A nanobody against a dinitrogenase iron-molybdenum cofactor biosynthesis domain

The target is a dinitrogenase iron-molybdenum cofactor biosynthesis domain-containing protein from Methanobacteriaceae: MKIAVASSDQINTDHFGRARGFAIYQWNGDEVEFIEYMENNINPEEKHQWQEGLNILGDCEVIIASQAGMKAKYGIKKANLKLVEDEGTIEEVLERFIKHEKFMSKL

The starting design is a nanobody: QVQLVESGGGLVQPRGSLRLSCAASGFTFSKAWMSWYRQAPGKEREMVSTIDKDGGSTNYSDSVKGRFTISRDNAKNTVYLHMNSLKPEDTAVYYCNARYGIRRPWGQGTQVTVSS

A model of the two together, with the target as the first chain:
């Protein structure tokens, strides 16, 4: 499972449409590995650039962002990606996501 | 217990050089990506440089490219930042960080001050 975390400072989550990039992680069900930070190539002074973010996340299955606008949520769903809105450090949001997914896999 | 301990900071003149070290313990160092971040007073913490698990891939912020070099010694569980051509704008607390699984342990930081 590839997980993309929207982040501008590579420390905290950010808004999906404004994030300067995505921290990419691979999860095999037991171990998580950091893969890369993918830059979004957006102008931070412009708004509504969520489509550029979505275009670079082609093989990701899950997106974690602090929030996303309604059009971005629709586009993410149409691309068959899972959006998780969560705010915190990348470590904190990944820990919560993995714990939740492990719990859900046992049902 | 995971520890990252930075050293080598200090006061240096403009265009001078410093080498920072970060000694790691309590995790498998050779499985971790290592990074240097810095934080100047009143500013957000920012990435300076990153090195992958075996040193095959490095990345630098635009503000330090060509002046700073990250390296690692997996036998000594240590990551380095060689800082050349230092500027007053490089004045900050420098932090070592690891990415090991989902964990992102941080060091306590070492002060670098570049006096005019």
């Amino acid at each position: 499972m590839k997980i993309a975390v929207a982040s501008s400072d590579q420390i905290n989550t950010d808004h999906f449409g404004r994030a300067r990039g995505f921290a990419i992680y691979q999860w095999n069900g037991d171990e998580v590995e950091f893969i890369e930070y993918m830059e979004n190539n957006i102008n931070p002074e412009e708004k509504h650039q969520w489509q550029e973010g979505l275009n670079i996340l082609g093989d990701c299955e899950v997106i974690i962002a602090s929030q996303a606008g309604m059009k971005a949520k629709y586009g993410i769903k149409k691309a068959n990606l899972k959006l998780v809105e969560d705010e915190g450090t990348i470590e904190e949001v990944l820990e919560r996501f993995i714990k939740h997914e492990k719990f859900m896999s046992k049902l | 217990q995971v520890q990252l301990v930075e050293s080598g900071g200090g006061l240096v003149q403009p265009r001078g050089s410093l080498r920072l070290s970060c000694a790691a313990s309590g995790f498998t160092f050779s499985k971790a990506w290592m990074s240097w971040y810095r934080q100047a007073p009143g500013k957000e913490r920012e990435m300076v440089s990153t090195i992958d698990k075996d040193g095959g891939s490095t990345n630098y912020s635009d503000s330090v490219k060509g002046r700073f070099t990250i390296s690692r010694d997996n036998a000594k569980n240590t990551v380095y930042l060689h800082m050349n051509s230092l500027k007053p704008e490089d004045t900050a607390v420098y932090y070592c960080n690891a990415r090991y699984g989902i964990r992102r342990p941080w060091g306590q930081g070492t002060q670098v001050t570049v006096s005019s």

Residues are numbered sequentially along each chain, not by an antibody scheme. All structures here are computed, so every effect on binding is a prediction and not a measurement.

The starting design rests on a surface of helix, strand and loop. In its CDR3, I102 lies against target V32, L94 and E95, and R103 forms salt bridges with the helical E91 and E95. Binder R99 and R104 hydrogen-bond to the target's loop residue Q10. Target F34, on a strand, meets R99 and W33 of CDR1, while K53 of CDR2 pairs with target E33. Framework residues Y37, R45 and W106 gather around target I11, and framework E44 sits near the like-charged target D9. All mutations are in the nanobody, each mutant being built on and compared with the best design so far.

1. I102H, in CDR3, is predicted to be damaging. Isoleucine lies against target V32, L94 and E95, whereas the histidine mutant finds no reliable placement. In this background, a polar ring apparently cannot make up for the lost aliphatic contact.

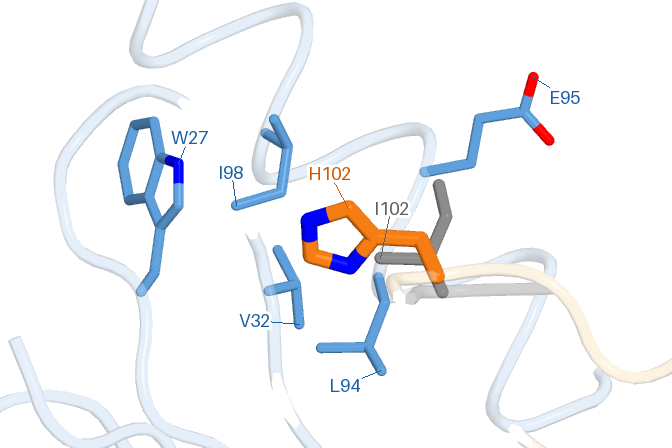
I102H overlaid on the earlier pose near target V32, L94, E95 and I98, with the old side chain gray, the new one orange and target residues blue. Each close-up shows one of several predicted models, with close polar atoms joined by dashes; the text counts only contacts that most of the models share.

2. R104S, also in CDR3, is predicted to be strongly advantageous and becomes the best design so far. Arginine hydrogen-bonds to the backbone of target Q10 and leans on E91. Serine gives up both but keeps the hydrogen bond from its own backbone to E91. A small residue may let the loop settle more comfortably against the helix.

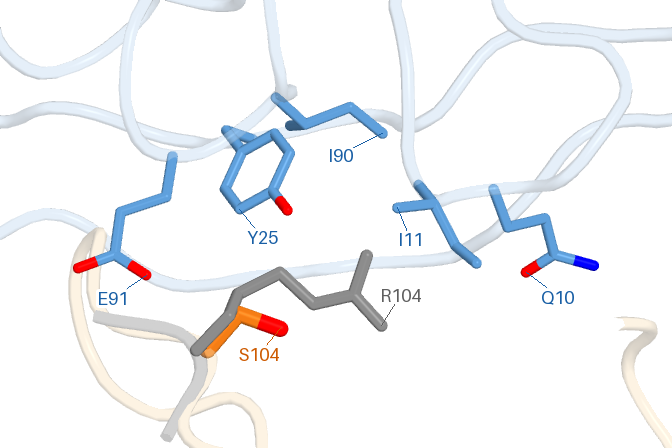
R104S with target Q10, I11 and E91.

3. The CDR3 mutation R99T is predicted to be damaging. Threonine still touches target F34, but arginine's hydrogen bonds to the side chain and backbone of Q10 disappear. The shorter residue probably cannot span the strand and the loop.

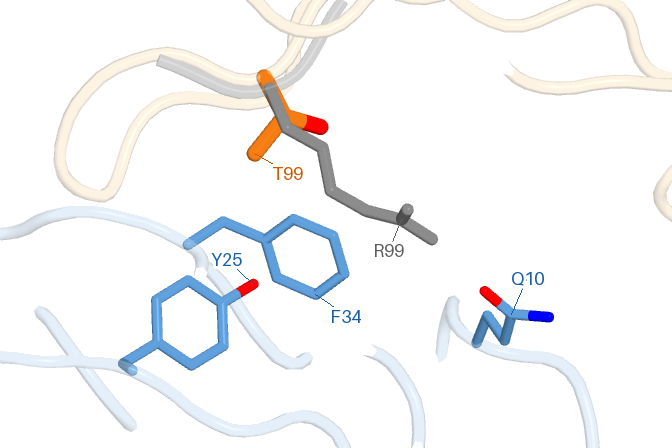
R99T with target Q10, Y25 and F34.

4. I102H, now alongside S104, is predicted to be advantageous and is carried forward. Histidine gives up isoleucine's contact with target V32, keeps L94 and E95, adds I98, and both touches and hydrogen-bonds to E31. Its ring seems to suit a hydrophobic patch with an acidic rim. Only position 104 distinguishes this from mutant 1, so the value of histidine depends on its neighbor in the loop.

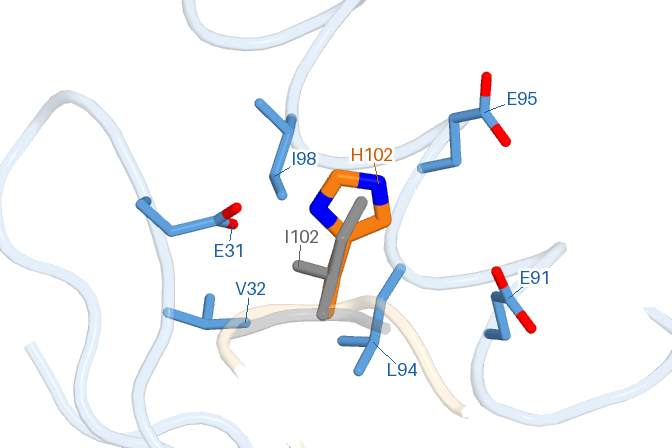
I102H with target E31, V32, L94, E95 and I98.

5. Together, the CDR2 mutations D52N, K53P and G56S are predicted to be tolerated, with no real change, and are not kept. Positions 52 and 56 make no lasting target contact before or after. Proline removes the salt bridge from K53 to target E33, while binder W33 gains contact with target I35. The bridge appears dispensable.

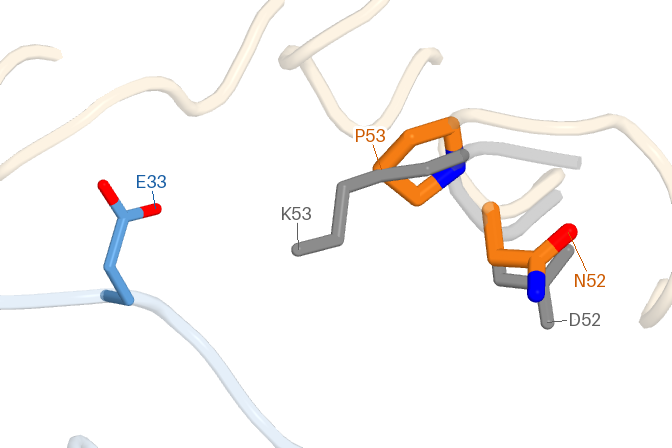
K53P and D52N near target E33.

6. Combining W33Y in CDR1, D54K in CDR2 and H102L in CDR3 is predicted to be severely damaging. The mutant has no dependable binding mode. D54 has no steady contact to lose, but the side chains of W33 and H102 hydrogen-bond to the target's F34 backbone and E31, respectively. Either loss could matter, and the effects cannot be separated.

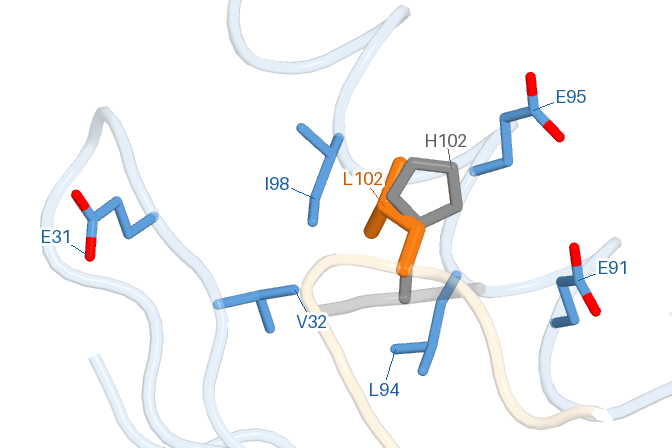
H102L with target E31, V32, L94, E95 and I98.

7. On its own, G56S is predicted to be neutral, and the best design so far stands. Neither glycine nor serine engages the target from this CDR2 position. Binder E44 no longer sits close to target D9, but easing that repulsion brings no evident benefit.

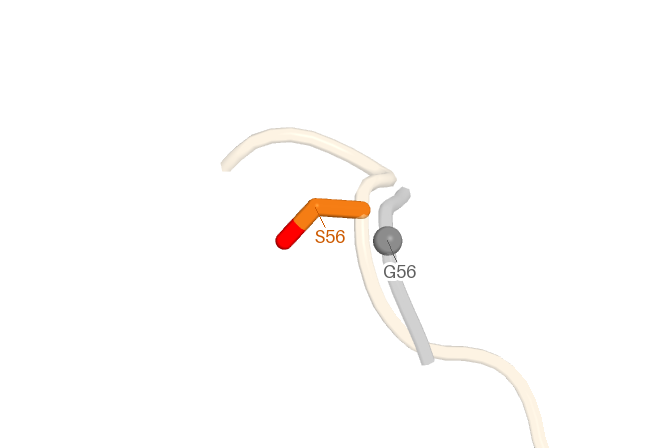
G56S, with no target residue close enough to be drawn.

8. Severe damage is predicted for H102D. Histidine bonds to target E31 and covers L94, E95 and I98, while aspartate leaves the complex without a convincing pose. A carboxylate would probably be repelled by the glutamates and offer little to the hydrophobic residues.

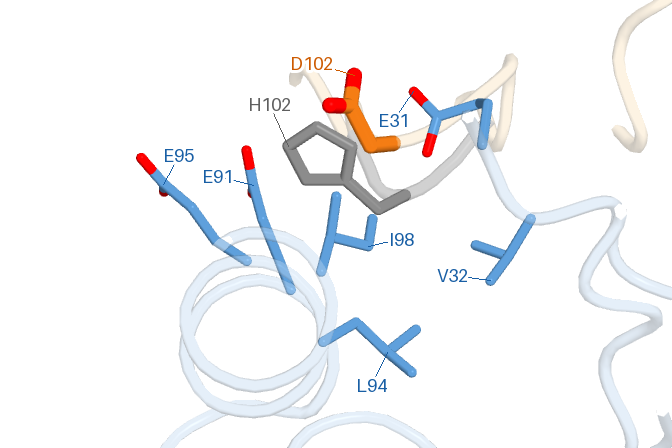
H102D overlaid on the earlier pose near target E31, L94, E95 and I98.

9. The set K53R, R99F and H102L, spanning CDR2 and CDR3, is predicted to be highly damaging. No trustworthy pose emerges. Arginine preserves the charge that pairs with target E33, but phenylalanine and leucine cannot supply the side-chain hydrogen bonds to Q10 and E31. These are plausible causes, though neither is isolated here.

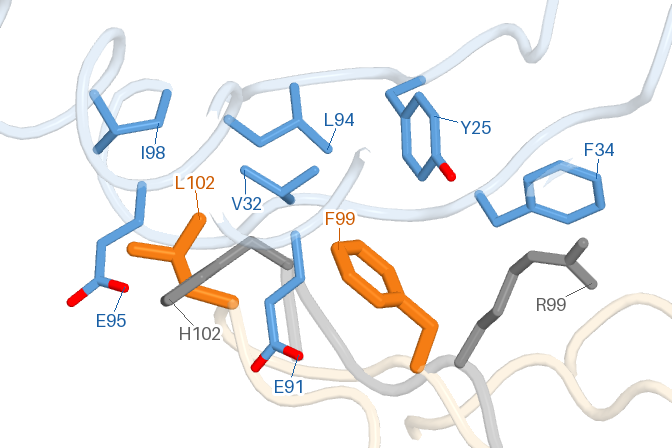
H102L and R99F with target V32, F34, L94 and E95.

10. G101S, R103N and S104D, all in CDR3, are jointly predicted to be very damaging. Beforehand, G101 only grazes target Y25, E31 and V32, R103 by now only brushes E91 and E95, and S104 sits against E91, bonded through its backbone. The mutant cannot be placed reliably. Removing a positive charge and adding a negative one beside an acidic helix may be responsible, as may the loss of glycine's flexibility.

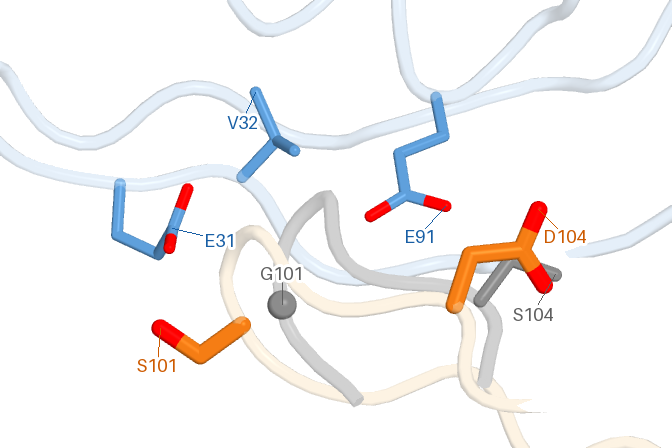
S104D and G101S overlaid on the earlier pose near target E31, V32 and E91.

11. R99G is predicted to be severely damaging. Glycine has no side chain to replace arginine's bond to target Q10 or its contact with F34, and no clear pose forms. Threonine, which keeps the F34 contact, costs less, suggesting that both interactions count.

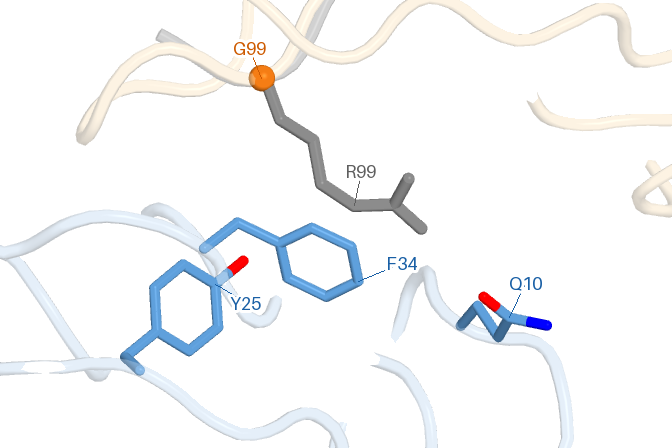
R99G overlaid on the earlier pose near target Q10, Y25 and F34.

12. For R99D, too, the prediction is heavy damage. The placement becomes uncertain once aspartate replaces the arginine spanning target Q10 and F34. It is probably too short for that role, and it adds negative charge against an already acidic surface.

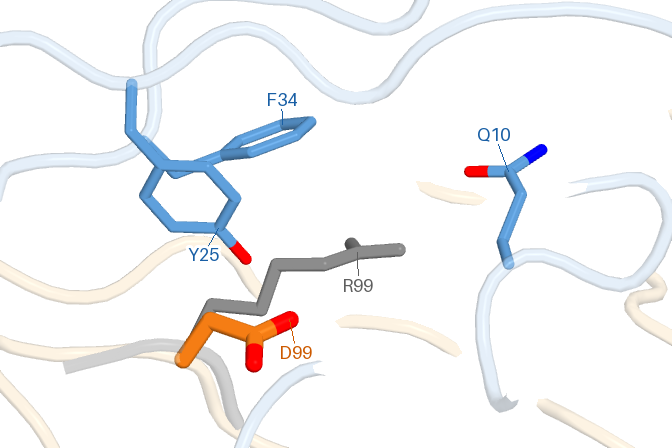
R99D overlaid on the earlier pose near target Q10, Y25 and F34.

13. D52N and K53P in CDR2, with Y100I in CDR3, are predicted to be advantageous, and all are carried forward. None of the new residues contacts the target steadily. The salt bridge to target E33 is lost, while binder R103 comes to rest against E91. Mutant 5 shares the CDR2 mutations without a gain, which points toward Y100I, but that mutation is never tested alone. The contacts do not clearly explain the improvement.

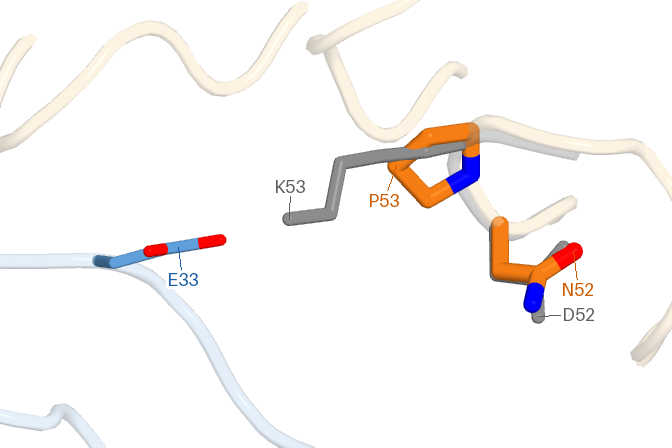
K53P and D52N near target E33.

14. W33P, in CDR1, is predicted to be strongly damaging. Tryptophan lies against target F34 and hydrogen-bonds to its backbone. With proline the nanobody adopts a different pose, in which this residue only skims Q10 and I11. The indole thus seems to hold the binder in register with the strand.

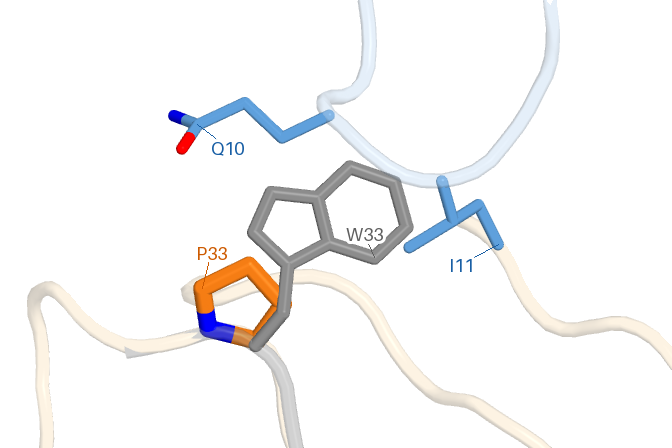
W33P near target Q10 and I11, with the old binder overlaid on the new pose.

15. Major damage is predicted for R99W. Arginine reaches both target Q10 and F34, but the tryptophan mutant has no well-defined pose. An aromatic ring might seem a good partner for F34, yet it probably lacks the flexible reach and polar tip needed for Q10.

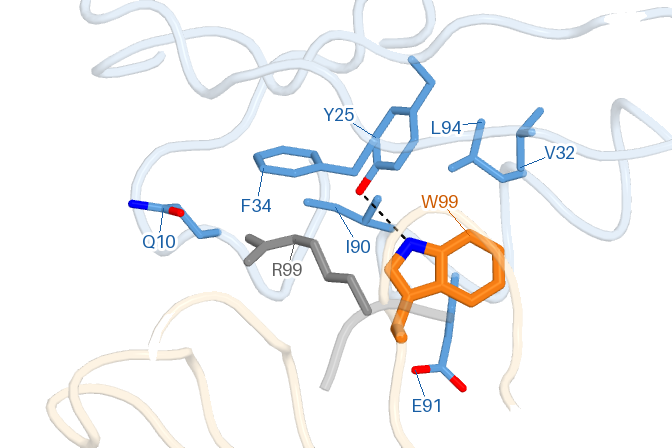
R99W with target Q10, Y25, F34 and L94.

16. S104L is predicted to be very damaging. With serine, the binder backbone hydrogen-bonds to target E91, while with leucine no reliable arrangement is found. Since arginine also fares much worse than serine here, bulk is a likely obstacle to a close approach.

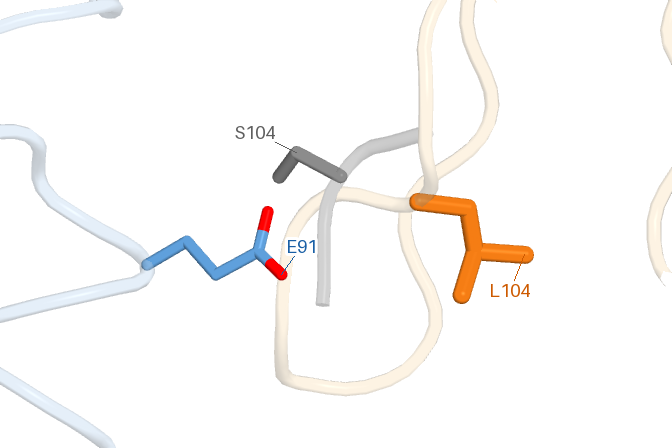
S104L overlaid on the earlier pose near target E91.

17. W33L, R99L and S104R together are predicted to be severely damaging. The leucines remove the side chains that hydrogen-bond to the target's F34 backbone and Q10, and arginine restores bulk beside E91. No credible pose remains, and the loss cannot be assigned to any single mutation.

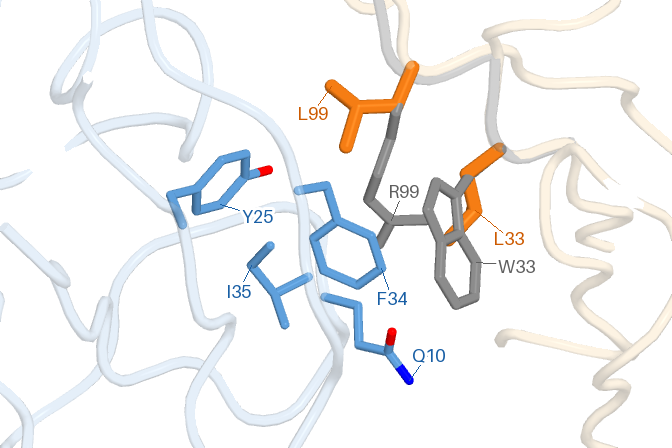
W33L and R99L overlaid on the earlier pose near target Q10, F34 and I35.

18. W33F is predicted to be highly damaging. Phenylalanine remains aromatic, but it is smaller than tryptophan and lacks the ring NH that bonds to the backbone of target F34. The mutant has no dependable placement, suggesting that aromatic character alone is not enough.

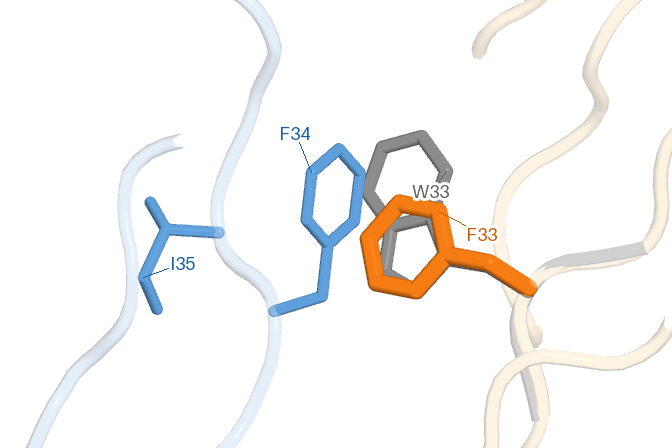
W33F overlaid on the earlier pose near target F34 and I35.

The best design overall is mutant 13, which carries D52N, K53P, Y100I, I102H and R104S. It is predicted to be far better than the start, with a confidently modeled interface: QVQLVESGGGLVQPRGSLRLSCAASGFTFSKAWMSWYRQAPGKEREMVSTINPDGGSTNYSDSVKGRFTISRDNAKNTVYLHMNSLKPEDTAVYYCNARIGHRSPWGQGTQVTVSS

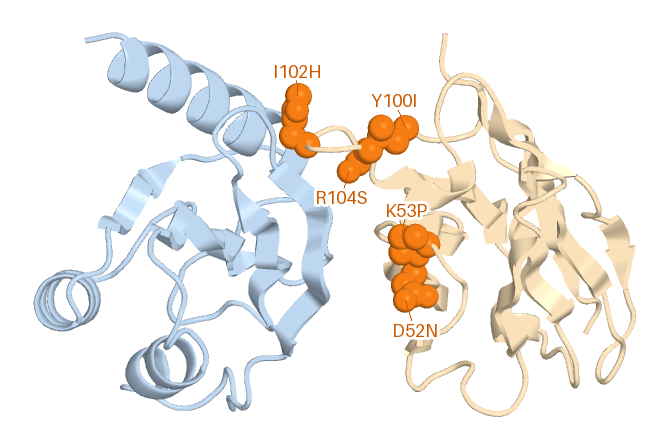
The whole final complex, with the target pale blue, the binder pale orange and the side chains that differ from the start as orange spheres.

The predictions favor a binder that combines close packing with well-placed hydrogen bonds. At position 33 they favor tryptophan, which covers target F34 and bonds to its backbone. At 99 they favor arginine, long enough to lie against F34 and bond to Q10. Position 104 does best with a small serine whose backbone meets target E91, with R103 resting on the same glutamate. Once that serine is present, histidine is preferred at 102, where it bonds to target E31 and covers L94, E95 and I98. Framework Y37, R45 and W106 enclose target I11, and Y37 also bonds to the Q10 backbone, although these residues are never varied.

The predictions argue against replacing W33 or R99, against bulk at 104, and against aspartate at 99 or 102. The tested changes at 52, 53 and 56 in CDR2 appear tolerated. Despite the target's acidity, the favored design does without the starting salt bridges, so fit and hydrogen bonding seem to matter more than added charge pairs.